Researcher: The target is a helix-turn-helix domain-containing protein from Bacillales, possibly just one domain of it. Its site is a largely helical surface with adjoining loops, and the binder is an antibody Fv.

Target sequence: MEYTNIQKIEDVILKTLNSALNNGLVKEWLSLSEAAKYIGVSYNTFIKFRHMGLKVCEIDGIKRVSRKEIDSFLESHSF

Starting design: VH: EVKLVESGGGLVQPGGSLRLSCATSGFTFSDYFMAWVRQPPGKALEWLAFITNNPKEPTTDYSASVKGRFTISRDNSQSILYLQMNTLRAEDSATYYCARISPLLAVMDYWGQGTLVTVSA VL: QVLMTQTPLSLPVSLGDQASISCRSSQSLQFLKGFIDLEWYLQKPGQSPKLLIYKASDRASGVPDRFSGSGSGTDFTLKISRVEAEDLGVYYCFQDLSTPPTFGGGTKLEIK

Predicted structure:
């Protein structure tokens, strides 16, 4: 995939996220700060979860994590 | 040898401003998160703020006691952490420490010696 | 905010004594299985704080094994098996599970 195509994919992702917020849909792809808030922990604690195996998507320095990945991670580490 | 050295403290009037610096050496500054913690004379430690290492858009957060008045920032090219303190109050009088945060453990593993800020009329 | 309550405020000891310091949090610091977000710091007289314990029980690099941390949920303990002169100072517990991160009020370990 060429650089121009990667840029277009990033733009589509951002537009889709903004549209879902405007339409009242639940945001699936979260920034790291939003993910920490979603889980109910501090940012630094969220970073510890990355080292416990929580997967983060990174494209050209932009980091996102899906709610599905978060929920799976939490379920696998639940009591 | 990991070193963190705070400077910029001093005597200031209420409502005034100060900018604290934390000069670092002995580690790759741009790999670490950083924090500010203060301690009023004879009292407990109080966490103030942290900043991540992202060079374009670092994540920051603040305690409620300083949010809106203090700004944490960093210069990765100079390996310096800053704390801009505006609208200072008497209750801001304290020794101010910088600390580095290990991104693996997310703990404050090294602290500076502190710089004293005194806010009095 | 998570309130961290330390007891005692002052702990006078003789050198060689065993010391025990308590920290209680207003909510559980054990969010996930295998993870407890509780740290202990020591501030020696005239010095800046230094990390002793993280994850409630793991000793930081260079910390002697006479220091041990334990506890779960809301109740945590730091023990010193034989107090030495270099152990004197103020001990703080600290949580960074929930924003804002908070310290306990401190426990001063001092000579009788």
């Amino acid at each position: 995939m060429e650089y121009t195509n990667i840029q277009k994919i990033e733009d589509v992702i951002l537009k889709t996220l903004n549209s879902a917020l405007n339409n009242g849909l639940v945001k699936e792809w979260l920034s790291l700060s939003e993910a920490a808030k979603y889980i109910g922990v501090s940012y630094n604690t969220f970073i510890k979860f990355r080292h416990m195996g929580l997967k983060v998507c990174e494209i050209d320095g932009i980091k996102r994590v899906s709610r599905k990945e978060i929920d799976s991670f939490l379920e696998s580490h639940s009591f | 040898e990991v070193k963190l050295v705070e400077s910029g403290g001093g005597l200031v009037q209420p409502g005034g401003s100060l900018r604290l610096s934390c000069a670092t050496s002995g580690f790759t500054f741009s790999d670490y998160f950083m924090a500010w913690v203060r301690q009023p004379p004879g009292k407990a430690l109080e966490w103030l703020a942290f900043i991540t290492n992202n060079p374009k858009e670092p994540t920051t957060d603040y305690s409620a006691s300083v949010k809106g008045r203090f700004t944490i920032s960093r210069d990765n090219s100079q390996s310096i952490l800053y704390l801009q303190m505006n609208t200072l109050r008497a209750e801001d009088s304290a020794t101010y420490y910088c600390a580095r945060i290990s991104p693996l453990l997310a703990v404050m593993d090294y602290w500076g010696q502190g710089t004293l800020v005194t806010v009095s009329a | 905010q998570v309130l961290m309550t330390q007891t005692p405020l002052s702990l006078p000891v003789s050198l060689g004594d065993q010391a025990s310091i308590s920290c209680r949090s207003s909510q559980s610091l054990q969010f996930l299985k295998g993870f407890i977000d509780l740290e202990w710091y020591l501030q020696k007289p005239g010095q800046s704080p230094k990390l002793l314990i993280y994850k409630a029980s793991d000793r930081a690099s260079g910390v002697p094994d006479r220091f041990s941390g334990s506890g779960s949920g809301t109740d945590f303990t730091l023990k010193i098996s034989r107090v030495e002169a270099e152990d004197l100072g103020v001990y703080y517990c600290f949580q960074d599970l929930s924003t804002p991160p908070t310290f306990g009020g401190g426990t001063k370990l001092e000579i009788k």

Modeller: All structures and outcomes here are computed predictions, not measurements. H: and L: mark the antibody's heavy and light chains, each numbered sequentially; unprefixed residues belong to the target.

Researcher: What does H:p.Asn54Asp do? This CDR-H2 asparagine has no steady target contact.

Modeller: The design scores about level with the start, which remains the working design. The aspartate also finds no partner, although H:Ala106 picks up Ile47.

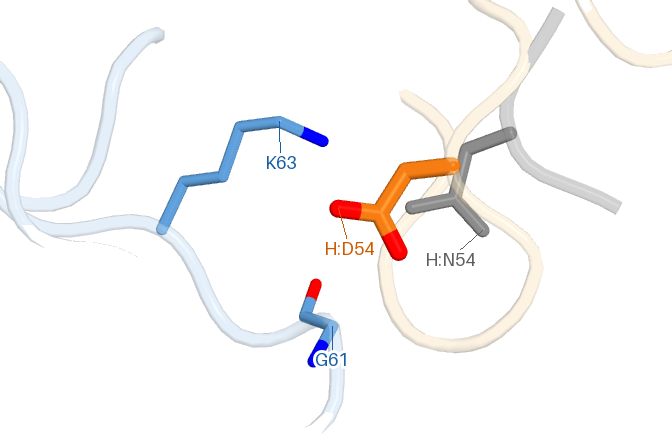
H:p.Asn54Asp near Gly61 and Lys63, with the old side chain gray, the new one orange and target residues blue. Here and below, any dashes link polar atoms that lie close in one sampled model; the description keeps to bonds found in a majority of the models.

Researcher: And H:p.Ala106Gly with L:p.Lys33Arg? The alanine rests on Asn44 and Lys48; the lysine pairs backbones with His77 and lies against His77 and Phe79.

Modeller: The modelled interface is essentially unchanged, so neither is kept. Glycine trades packing for a backbone hydrogen bond to Asn44, while arginine retains the lysine's contacts and reaches the Ser76 backbone. Gains and losses may cancel.

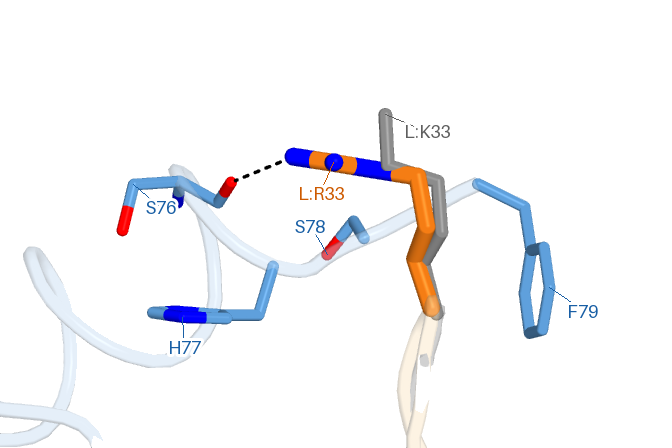
L:p.Lys33Arg beside Ser76, His77 and Phe79.

Researcher: What about H:p.Phe50Lys, where the ring sits against Tyr43?

Modeller: It scores below the working design and has no reliable docking. A charged, flexible chain is probably a poor substitute for an aromatic partner.

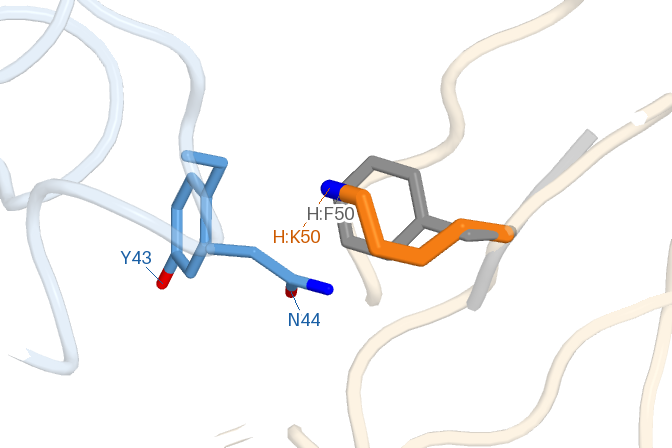
H:p.Phe50Lys with Tyr43 and Asn44.

Researcher: Take H:p.Leu105Met with L:p.Leu97His. The first leucine grazes Lys48; the second contacts Val41 and pairs backbones with Ser42.

Modeller: The modelled interface deteriorates, and the binder's placement becomes uncertain. Polar histidine may suit Val41 poorly, but either mutation could be responsible.

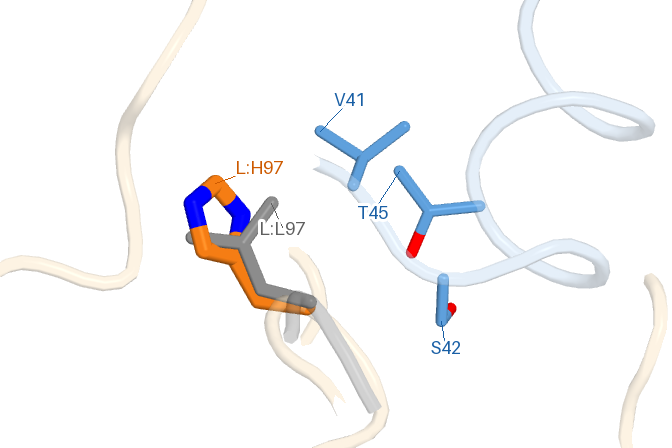
L:p.Leu97His with Val41, Ser42 and Thr45.

Researcher: How about L:p.Phe31Leu with L:p.Ser98Arg? The phenylalanine covers Ile39, Val41 and Phe49, and the serine only brushes Ser42.

Modeller: This scores above the start and becomes the working design. Arginine hydrogen-bonds to the Gly40 backbone, leucine only skims the hydrophobic patch, and L:Asp37 loses its bond to Thr45. Arginine's reach may explain the gain, though the pair doesn't separate the effects.

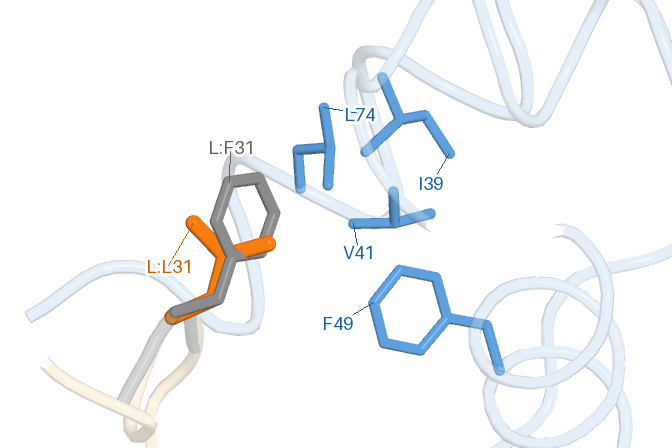
L:p.Phe31Leu among Ile39, Val41 and Phe49.

Researcher: What happens with L:p.Asp96Asn? The aspartate's backbone hydrogen-bonds to Ser42 and Thr45, and its side chain to Ser42 and Asn44.

Modeller: The modelled interface deteriorates sharply, leaving no dependable pose. Asparagine is similar in size but neutral, and swaps an acceptor oxygen for a donor group. This site at the start of a helix probably needs the carboxylate.

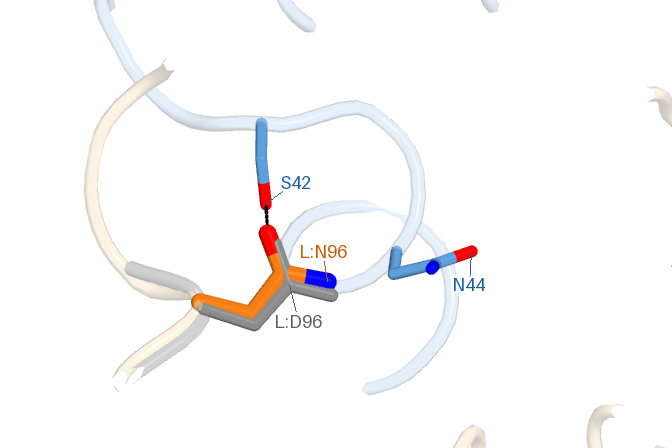
L:p.Asp96Asn beside Ser42 and Asn44.

Researcher: And H:p.Phe33Leu with L:p.Asp37Tyr? The ring meets Tyr43 and Ile47, and the aspartate forms a salt bridge with Lys48.

Modeller: The design scores far below the working one, with no trustworthy placement. Removing an aromatic surface or a complementary charge could each do that.

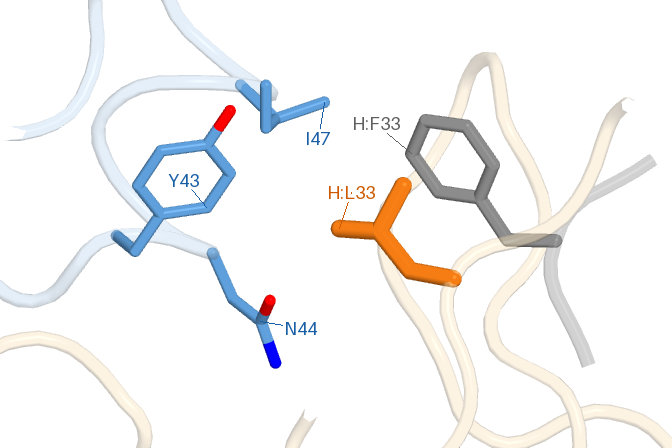
H:p.Phe33Leu with Tyr43, Asn44 and Ile47.

Researcher: What does H:p.Thr52Asn do? The threonine leans on Tyr43.

Modeller: The modelled interface improves greatly, making this the working design. Asparagine keeps the packing and hydrogen-bonds to Tyr43. H:Phe50 now touches Asn44, while H:Asn54 and H:Lys56 bond to the backbones of Gly61 and Asp60, respectively. The amide seems to settle CDR-H2 against the target.

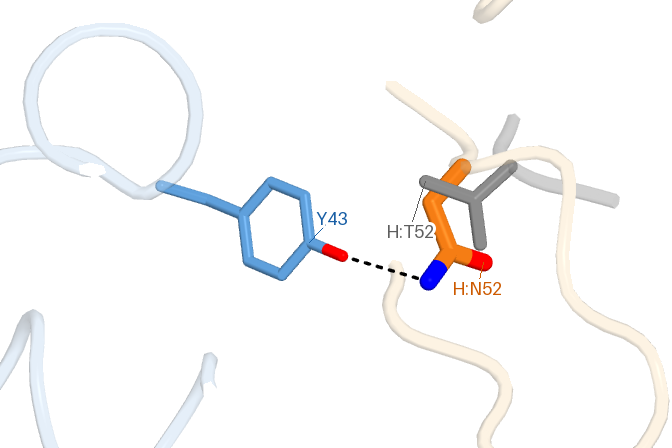
H:p.Thr52Asn beside Tyr43.

Researcher: Consider H:p.Thr59Asn with L:p.Thr99Ile. The heavy-chain threonine also contacts Tyr43, while the light-chain one hardly reaches Ser42.

Modeller: They score about the same as the working design and are dropped. Asparagine adds a hydrogen bond to Ser33, isoleucine rests on Ser42, and the H:Ala106 backbone bonds to Asn44. Why these additions bring no gain is unclear.

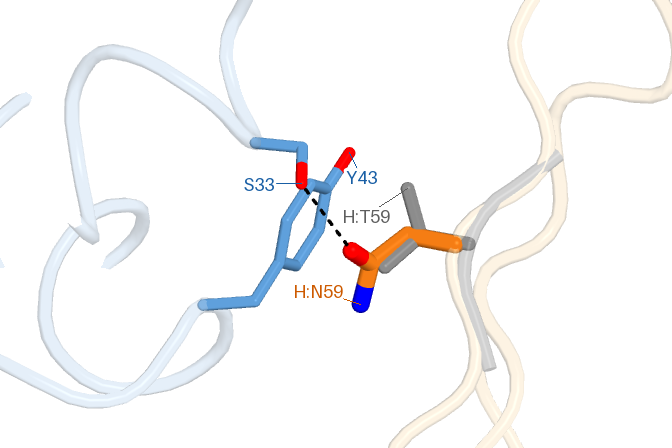
H:p.Thr59Asn with Ser33 and Tyr43.

Researcher: What about L:p.Ser28Ala with L:p.Gln30Tyr? The serine has no lasting contact, and the glutamine lies against Phe79.

Modeller: The pair scores below the working design. Alanine stays out of contact and tyrosine still meets Phe79, so the contacts don't explain the decline.

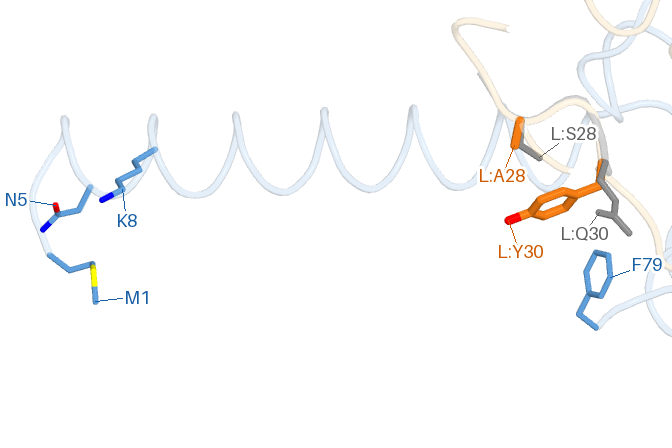
L:p.Gln30Tyr and L:p.Ser28Ala, with Met1, Asn5, Lys8 and Phe79.

Researcher: How does L:p.Asp96Arg fare, at the aspartate bonded to Ser42, Asn44 and Thr45?

Modeller: It scores far below the working design and cannot be placed with confidence. Arginine is bulky and donates hydrogen bonds. Together with the asparagine result, this suggests a need for a compact, negatively charged acceptor.

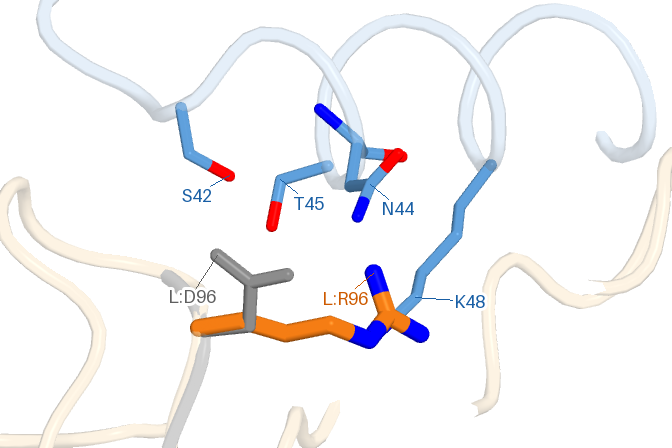
L:p.Asp96Arg laid onto the earlier design's pose, with Ser42, Asn44, Thr45 and Lys48.

Researcher: And H:p.Leu105Val with L:p.Arg98Pro? The leucine grazes Lys48, and the arginine bonds to the Gly40 backbone.

Modeller: The modelled interface deteriorates. Valine only brushes Lys48 and His51, and proline skims Gly40, Val41 and Ser42, although the H:Ala106 backbone bonds to Asn44. Losing arginine's hydrogen bond is a plausible cause, but valine may contribute.

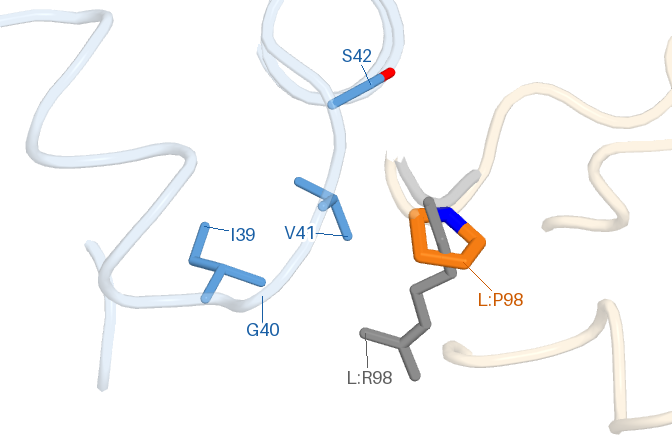
L:p.Arg98Pro along Ile39, Gly40, Val41 and Ser42.

Researcher: Take L:p.Leu32Tyr with L:p.Thr99His. The leucine nestles among Phe49, Phe73, Leu74 and His77; the threonine is marginally near Ser42.

Modeller: A large deterioration of the modelled interface follows. Tyrosine contacts Met52 and His77 instead, and histidine stays peripheral. L:Gln30 loses Phe79, and L:Glu39 loses its salt bridge with Lys48. Tyrosine is probably too large and polar for the pocket, though it isn't tested alone.

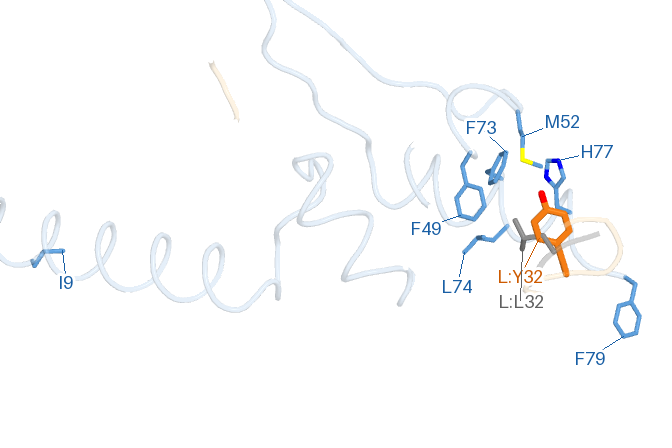
L:p.Leu32Tyr among Phe49, Met52, Phe73, Leu74 and His77.

Researcher: What about H:p.Asn54Asp with H:p.Ala106Val? The asparagine now bonds to the Gly61 backbone, and the alanine rests on Asn44 and Lys48.

Modeller: The modelled interface improves, and both join the working design. Aspartate forms a salt bridge with Lys63, valine extends the packing to Ile47, and H:Lys56 settles against Gly61. The same aspartate changed little earlier, so H:Asn52 may have brought it within reach, or valine may supply the gain.

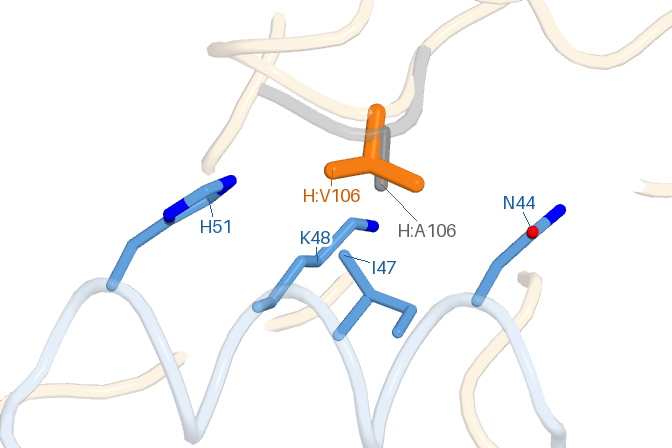
H:p.Ala106Val with Asn44, Ile47, Lys48 and His51.

Researcher: And H:p.Glu57Gln? The glutamate touches Ile62, bonds to the Lys63 backbone and forms a salt bridge with Arg64.

Modeller: It scores below the working design. Glutamine holds no steady contact, H:Asp54 loses Lys63, and H:Lys56 lets go of Asp60 and Gly61. The negative charge appears to anchor this stretch of the loop.

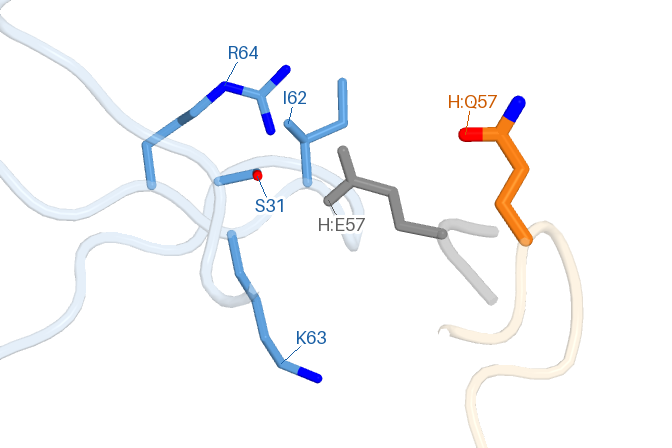
H:p.Glu57Gln with Ile62, Lys63 and Arg64.

Researcher: What does the reversion L:p.Leu31Phe do? The leucine lightly touches Ile39, Val41, Phe49 and Phe79.

Modeller: The design scores about level, so leucine stays. Phenylalanine restores packing on Ile39, Val41 and Phe49 without a clear benefit. That points to L:Arg98 as the likelier source of the earlier paired gain.

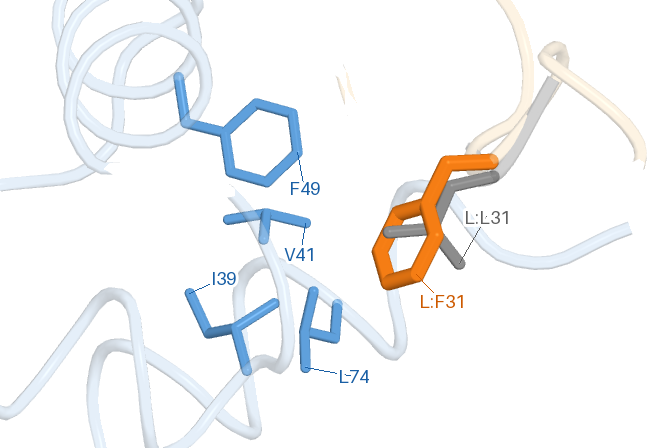
L:p.Leu31Phe among Ile39, Val41 and Phe49.

Researcher: How about H:p.Asn52Asp with L:p.Lys33Arg? The asparagine bonds to and rests on Tyr43; the lysine lies against His77 and pairs backbones with it.

Modeller: The modelled interface deteriorates. Aspartate keeps the Tyr43 contacts, arginine keeps the backbone bond but shifts onto Phe79, and L:Leu31 gains packing on Phe49. However, H:Phe50 loses Asn44, and H:Lys56 loses Asp60 and Gly61. Since this arginine appeared in a neutral pair earlier, the added charge at H:52 is the stronger suspect, though unproven.

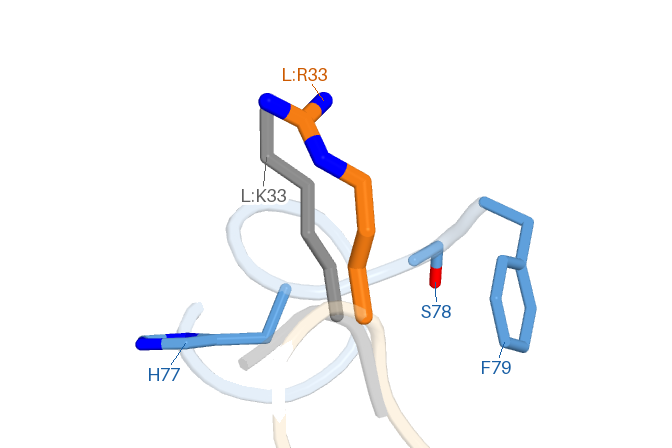
L:p.Lys33Arg with His77, Ser78 and Phe79.

Researcher: Which design is best overall?

Modeller: The one carrying H:p.Thr52Asn, H:p.Asn54Asp, H:p.Ala106Val, L:p.Phe31Leu and L:p.Ser98Arg. It scores far above the start, with a confidently predicted interface.

Final design: VH: EVKLVESGGGLVQPGGSLRLSCATSGFTFSDYFMAWVRQPPGKALEWLAFINNDPKEPTTDYSASVKGRFTISRDNSQSILYLQMNTLRAEDSATYYCARISPLLVVMDYWGQGTLVTVSA VL: QVLMTQTPLSLPVSLGDQASISCRSSQSLQLLKGFIDLEWYLQKPGQSPKLLIYKASDRASGVPDRFSGSGSGTDFTLKISRVEAEDLGVYYCFQDLRTPPTFGGGTKLEIK

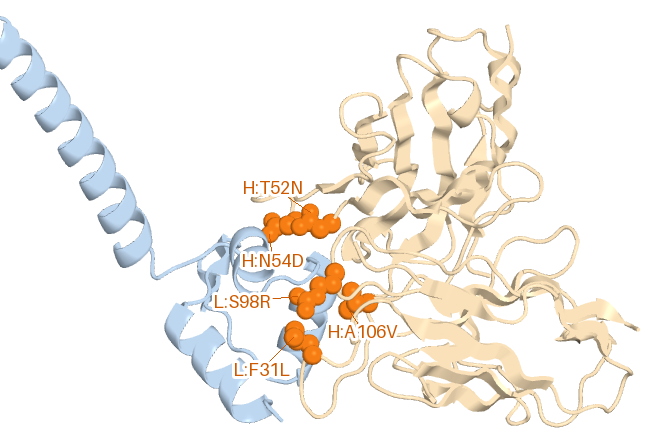
The final complex, with the target pale blue, the binder pale orange and side chains that differ from the start as orange spheres.

Researcher: So what does this target want from a binder?

Modeller: The predictions favor aromatic rings at H:33 and H:50 and a neutral amide at H:52, all around Tyr43. They favor carboxylates at L:96 for Ser42 and Asn44, at H:57 for Arg64, and probably at H:54 for Lys63 and at L:37 and L:39 for Lys48. On evidence from paired mutations, leucine suits the pocket at L:32, valine suits H:106, and arginine at L:98 suits the Gly40 backbone. L:31 accepts leucine or phenylalanine.

They disfavor neutralizing H:Glu57, neutralizing or reversing the charge of L:Asp96, putting lysine at H:50 and, less certainly, crowding the L:32 pocket with tyrosine.